# Designing a minibinder against 4-oxalocrotonate tautomerase

The target was 4-oxalocrotonate tautomerase from Marinomonas mediterranea.

Target sequence: MPLVRIYVDQTRSDAETASLSNTLQECLVSDFNVPRDDQFHIIHKLDRTQRTINTSYAMPKGKQRSNDWILIEITGGKPRLKEMKARFYKVAATKISVALNIDPADIMFVLSHNHIEDWSFSHGDIATLPKEA

Starting binder sequence: LDERVYEALRQMLSPREADIASQVYEMMKHARSAAEFAYYFDISPKEGRKYYALHLKLMAEGDAEGLARLADFLMKKLMN

The predicted pose of the binder on its target:
Amino acid sequence: MPLVRIYVDQTRSDAETASLSNTLQECLVSDFNVPRDDQFHIIHKLDRTQRTINTSYAMPKGKQRSNDWILIEITGGKPRLKEMKARFYKVAATKISVALNIDPADIMFVLSHNHIEDWSFSHGDIATLPKEA
Amino acid sequence: LDERVYEALRQMLSPREADIASQVYEMMKHARSAAEFAYYFDISPKEGRKYYALHLKLMAEGDAEGLARLADFLMKKLMN
């Protein structure tokens, strides 16, 4: 059920953003038990006028963000344990870092959640859980 | 009732596990149907109906120790 927004620098190729989306989906499947076909990812390629970022805020000493900065927003349909979220962020940042050959310092996550009735997948119908389908 | 549940968990479990089980208890309270309960805990619809019914019964009885045991059980299912 996650809706994902992925914000990358405008210089990223379509091949790179597809790799990022699929790598992230693998992590959602493995760590969050998301169904493989439940992939709804929106890619935003931003020019430098569309963002303002701080290079050092909440960073380990001596680490900085660069123009390769990536924001991944995820809206889910249920609460999750802090420990599951912590593992997901670490695993996903590592795999995306490898896939795009970037420093994990540039990878930022924001995760939020709502309820099943906050979703309408199609036809203006309120979402229901699989046992009723 | 909640404070008694948190205390029961602290007496049953290590500090780390008690914190996780307290989060599970909060998830149990956020679920508003057997279907949501099953979804939150990645369990079958049949198990969801069973454990959600138990959760509601324990809440109605004010059974803090029972709620703590259910939270511990669900925590262990989620974490394998």

All structures and outcomes described here were computed, and no binding was measured.

## Helices 2 and 3 and the adjoining loop

Trial 1 made the binder substitution E36T, which left predicted binding about the same. E36 had rested against target I116 and L129, close to the like charge of E117. Threonine removed that charge but only grazed L129, so relief of repulsion may have offset lost packing. The starting sequence remained the working design.

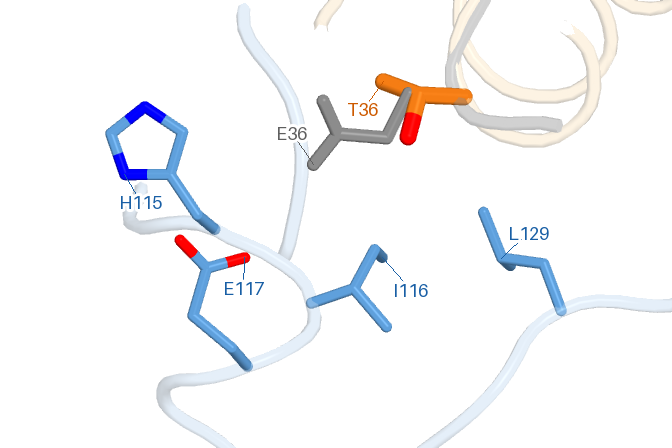
E36T near target H115, I116, E117 and L129, with the old side chain gray, the new one orange and target residues blue. These views use one predicted model apiece and draw its polar contacts as dashes; the description keeps to bonds found in a majority of the models.

In trial 2, I20F also made little predicted difference and was not kept. Isoleucine had touched target L81 and E83, whereas the larger phenylalanine lay against E83 alone. Binder D19 lost its salt bridge to target K82, while binder E36 gained a hydrogen bond to the backbone of target I116.

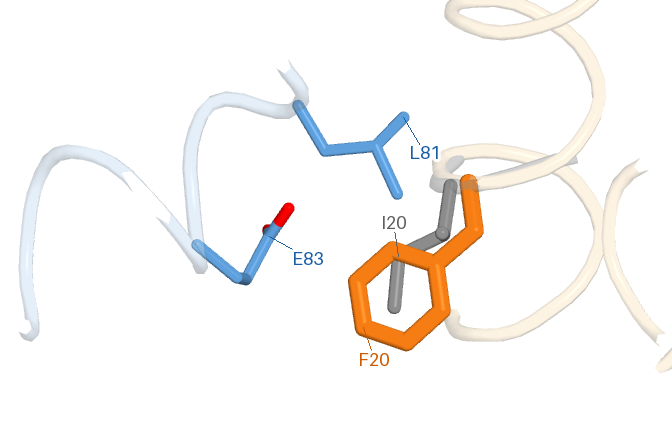
I20F beside target L81 and E83.

Trial 3 combined D42L and R49W, and the variant was predicted to bind far more weakly. Binder D42 had hydrogen-bonded to target N33 and formed a salt bridge with K78, neither of which a leucine side chain can do. Binder R49 had only brushed target K131. Losing the carboxylate was a plausible cause, but the variant could not be placed reliably and neither substitution was tested alone. Both were discarded.

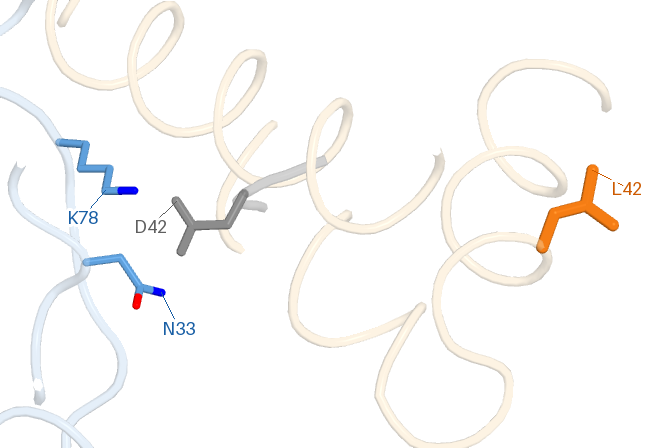
D42L overlaid on the working design's pose, with target N33 and K78.

With A35E and E36M in trial 4, predicted binding held steady. Binder E35 kept alanine's contact with target L129 and also reached K131, while M36 gave up I116 and scarcely met L129. The pair was not adopted.

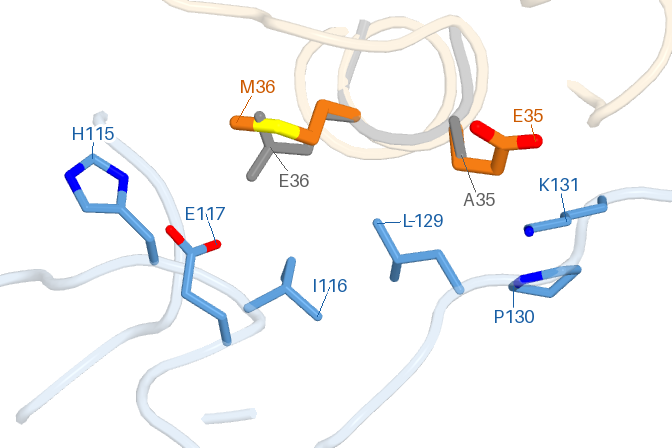
A35E and E36M near target I116, E117, L129 and K131.

Trial 5, Q23R, was predicted to bind about as tightly as the working design. Glutamine had lain against target L81 and K82, hydrogen-bonding to the K82 backbone and to E83. Arginine traded all of this for a salt bridge with E83, apparently an even exchange, and Q23 stayed.

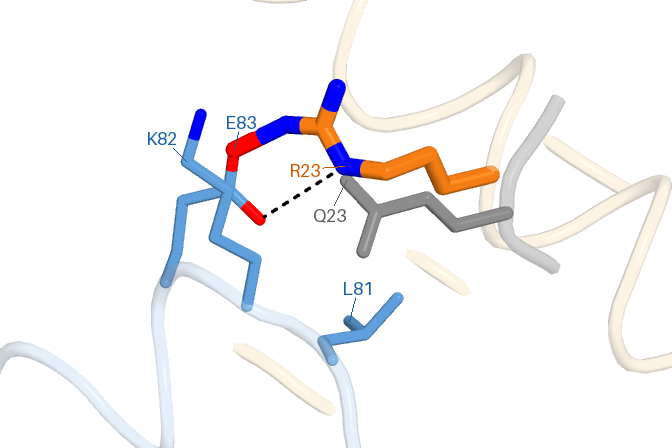
Q23R beside target L81, K82 and E83.

Y39M and Y40D, paired in trial 6, produced no clear change in predicted binding. Binder M39 preserved tyrosine's contacts with target M1, K78 and L129, including the backbone hydrogen bond to K78, and added I116. Binder D40 only skimmed target K78 and P79, where the ring had been seated. Both tyrosines were retained.

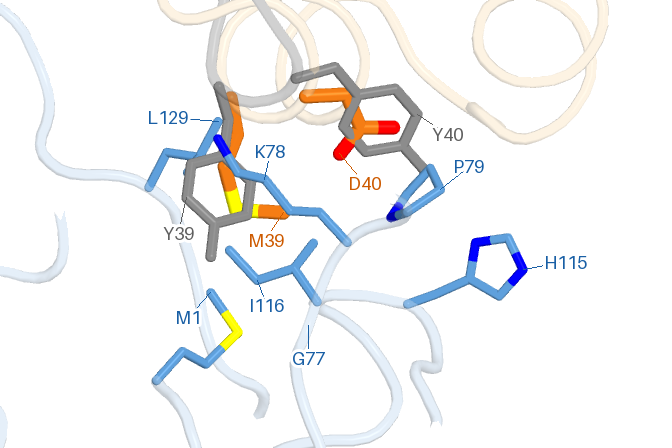
Y39M and Y40D with target M1, K78, P79, I116 and L129.

## The patch around target P79 and L81, and its flanks

In trial 7, the L78D variant was predicted to bind more weakly and was rejected. Binder L78, on helix 5, had packed against target L81, but aspartate made only glancing contact with L81 and M84. A short, charged side chain was probably a poor partner for this nonpolar surface.

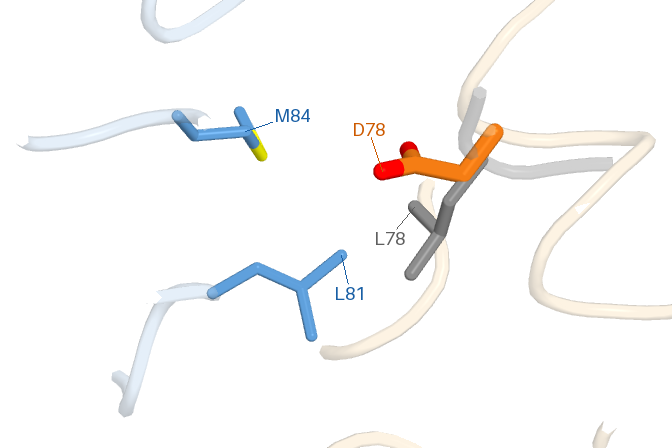
L78D facing target L81 and M84.

Trial 8 introduced H30D and A35S, and this design was predicted to bind more tightly. Binder H30 had lacked a stable contact, while D30 lightly touched target P79 and H115. Binder S35 sat against target L129 as alanine had, and binder R49 gained contact with target A133. These small shifts did not explain the gain or show which substitution supplied it. Both entered the working design.

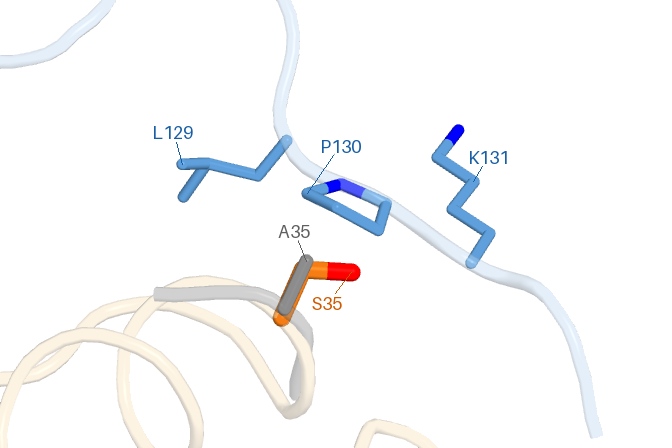
A35S beside target L129, P130 and K131.

D30G with Y40I, in trial 9, left predicted binding essentially unchanged. Glycine gave up the light contacts of binder D30, and isoleucine made less contact than tyrosine with target K78 and P79. Elsewhere, binder I20 settled against target L81, which may have compensated. Neither substitution was carried forward.

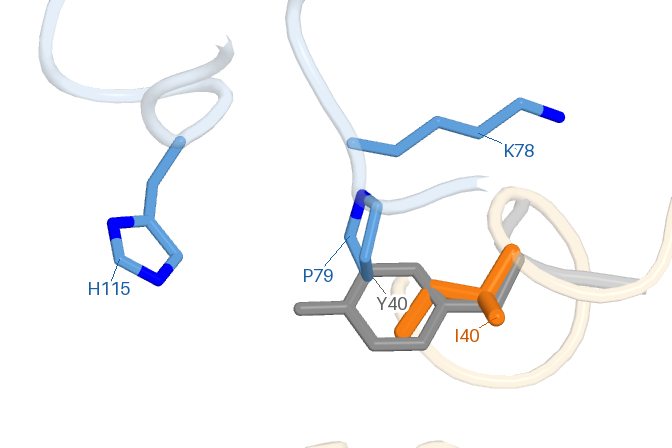
Y40I near target K78, P79 and H115.

## The region from target N33 to H115

Tighter binding was predicted for D42E in trial 10. Glutamate, one methylene longer than aspartate, kept the salt bridge to target K78 and rested against N33 instead of hydrogen-bonding to it. Binder R32 and E36 both gained hydrogen bonds to target H115, and E36 no longer sat close to the like charge of target E117. The extra reach may have let the binder settle more favorably while holding the salt bridge. D42E joined the working design.

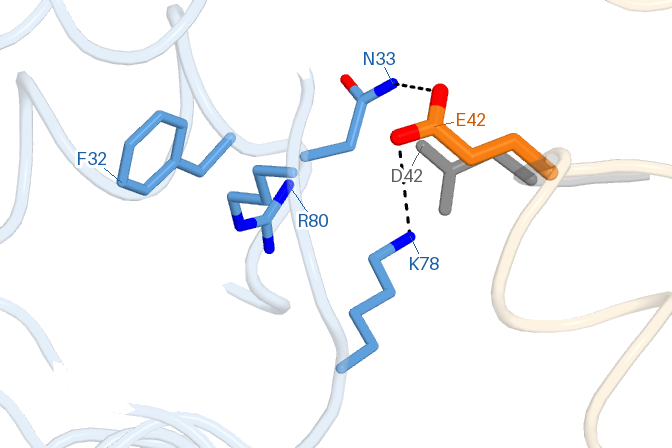
D42E with target F32, N33, K78 and R80.

Trial 11 tested D30T, which was predicted to bind more weakly. Threonine still brushed target H115 but lost aspartate's slight contact with P79. So small a difference hardly accounted for the result, particularly as glycine had been tolerated here in trial 9, albeit in another background. D30 stayed.

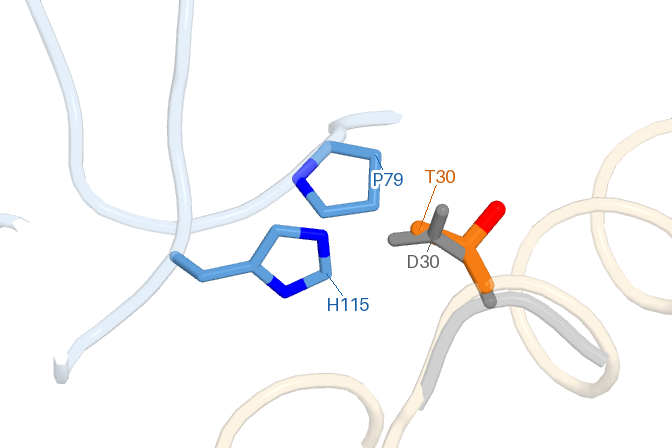
D30T near target P79 and H115.

Predicted binding became far weaker in trial 12, with E36I and Y40Q. In the working design, binder E36 hydrogen-bonded to target H115 and the I116 backbone, and binder Y40 also bonded to H115 while lying against K78 and P79. I36 touched only L129 and Q40 only P79, and binder R32 lost its bond to H115 too. The collapse of this network was the likely cause, and the pair was dropped.

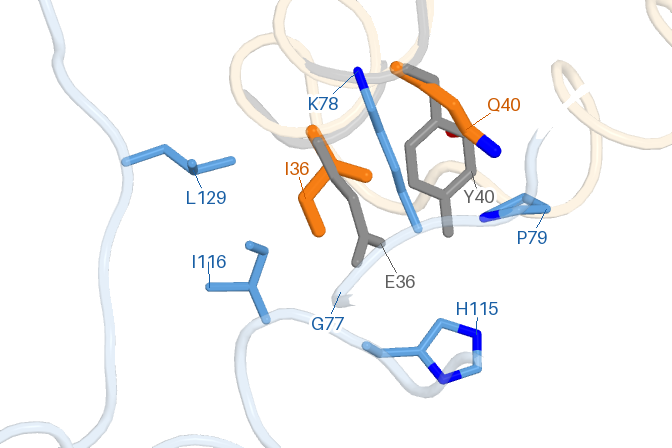
E36I and Y40Q with target K78, P79, H115, I116 and L129.

## Helices 4 and 5

L78Y, in trial 13, neither tightened nor weakened predicted binding appreciably. Tyrosine covered target L81 as leucine had and extended to M84. Taken with L78D, this suggested that the position needed nonpolar surface but gained little from extra bulk. Leucine was kept.

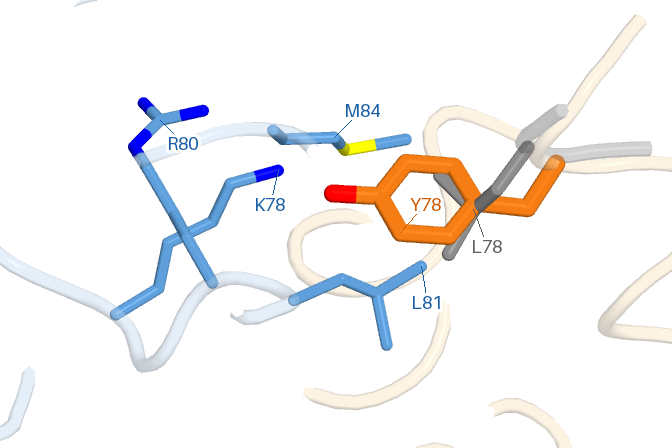
L78Y against target L81 and M84.

Trial 14 made P45Y on helix 4, again with predicted binding about level. Proline had rested on target P130 and E132, and tyrosine lay against K131 instead. One contact near the target's C-terminus seemed as good as another, and the working design was unchanged.

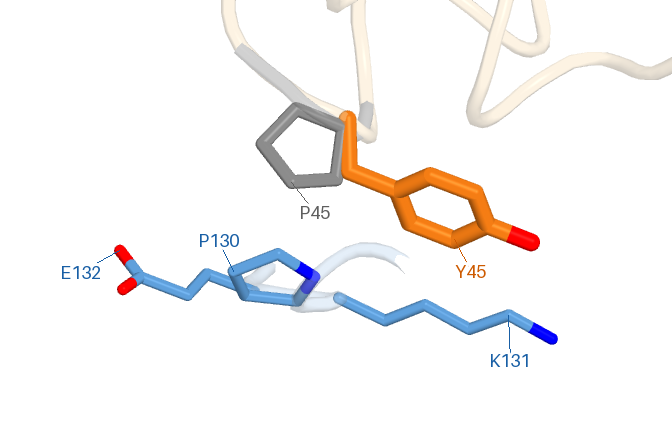
P45Y beside target P130, K131 and E132.

## The face toward target P79 and H115

In trial 15, Y40L was predicted to bind far more weakly and was rejected. Leucine kept contact with target P79 but lost K78 and, lacking a hydroxyl, the hydrogen bond to H115. Binder R32 and E36 also lost their bonds to H115, and E36 again approached target E117. This single substitution suggested that Y40 supported the whole network. Its replacement may have been tolerated in trials 6 and 9 because that network had not yet formed.

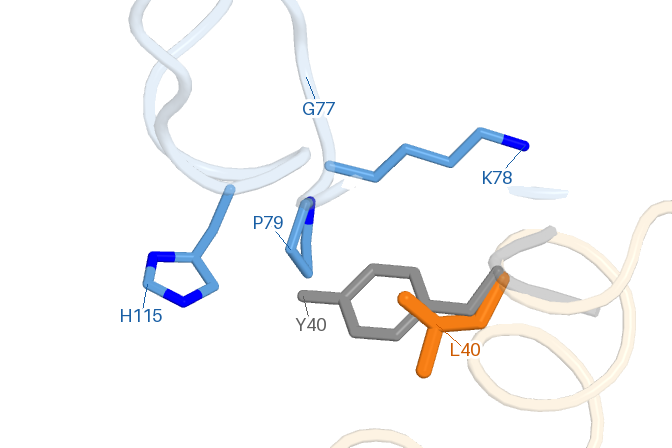
Y40L with target G77, K78, P79 and H115.

The D30N and E36V variant of trial 16 was predicted to bind more weakly. Binder N30 made no lasting contact, and V36 rested on target L129 in place of glutamate's bonds to H115 and I116. Binder R32 and Y40 lost their hydrogen bonds to H115 as well. Either substitution could have contributed, and neither was kept.

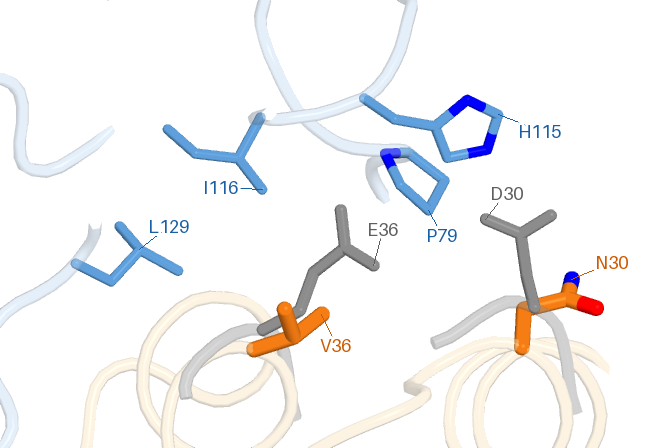
D30N and E36V near target P79, H115, I116 and L129.

Trial 17 paired R16V with R32N, and predicted binding barely moved. Binder R16 and R32 had formed salt bridges with target E83 and E117, respectively. Both bridges disappeared, but N32 still hydrogen-bonded to target H115, which suggested that the bridges were dispensable. The working design nonetheless kept its arginines.

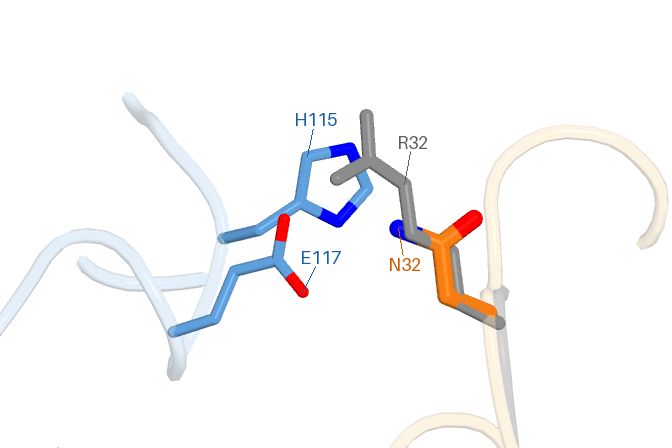
R32N beside target H115 and E117.

For M27W and Y40M in trial 18, much weaker binding was predicted. Binder W27 kept methionine's contacts with target P79 and L81 and added R80. Binder M40 touched only P79, losing K78 and the bond to H115, and binder E42 came away from target N33. The resemblance to Y40L pointed to the missing tyrosine, although the tryptophan's effect was not isolated. The pair was discarded.

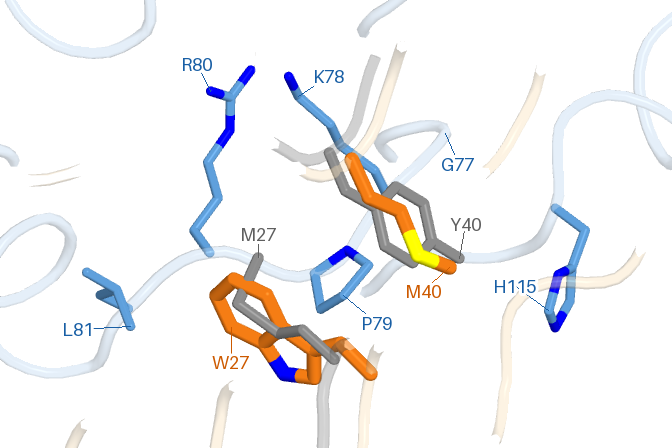
M27W and Y40M with target K78, P79, R80, L81 and H115.

## What the target wants from a binder

The best design was that of trial 10, carrying H30D, A35S and D42E. It had a confidently modelled interface and was predicted to bind far more tightly than the starting sequence.

Final binder sequence: LDERVYEALRQMLSPREADIASQVYEMMKDARSASEFAYYFEISPKEGRKYYALHLKLMAEGDAEGLARLADFLMKKLMN

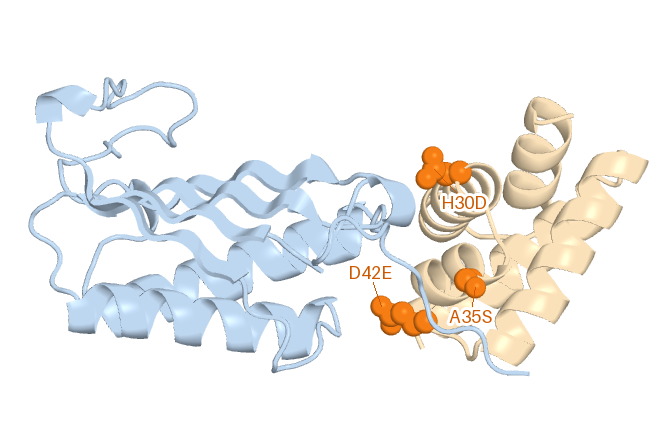
The final complex, with the target pale blue, the binder pale orange and side chains that differ from the start as orange spheres.

The predictions favored an acidic side chain at binder position 42, glutamate over aspartate, to pair with target K78. With E42 in place, they favored tyrosine at 40, lying on target K78 and P79 and hydrogen-bonding to H115. Glutamate at 36 and a hydrogen-bonding residue at 32 completed that network. Aspartate at 30 and serine at 35 were favored as a pair, for reasons the contacts left unclear.

Around this core, binder I20, M27 and L78 supplied nonpolar cover for target L81, and binder Y39 lay across target M1, K78, I116 and L129. Binder positions 20, 23 and 45 tolerated the alternatives tried, and neither the salt bridges to target E83 and E117 nor added bulk showed a clear predicted benefit. The changes to avoid were aspartate at 78, threonine at 30 and, once the H115 network had formed, loss of Y40. Nonpolar residues at 42, or at 36 within that network, were also suspect, though they were tested only alongside other substitutions.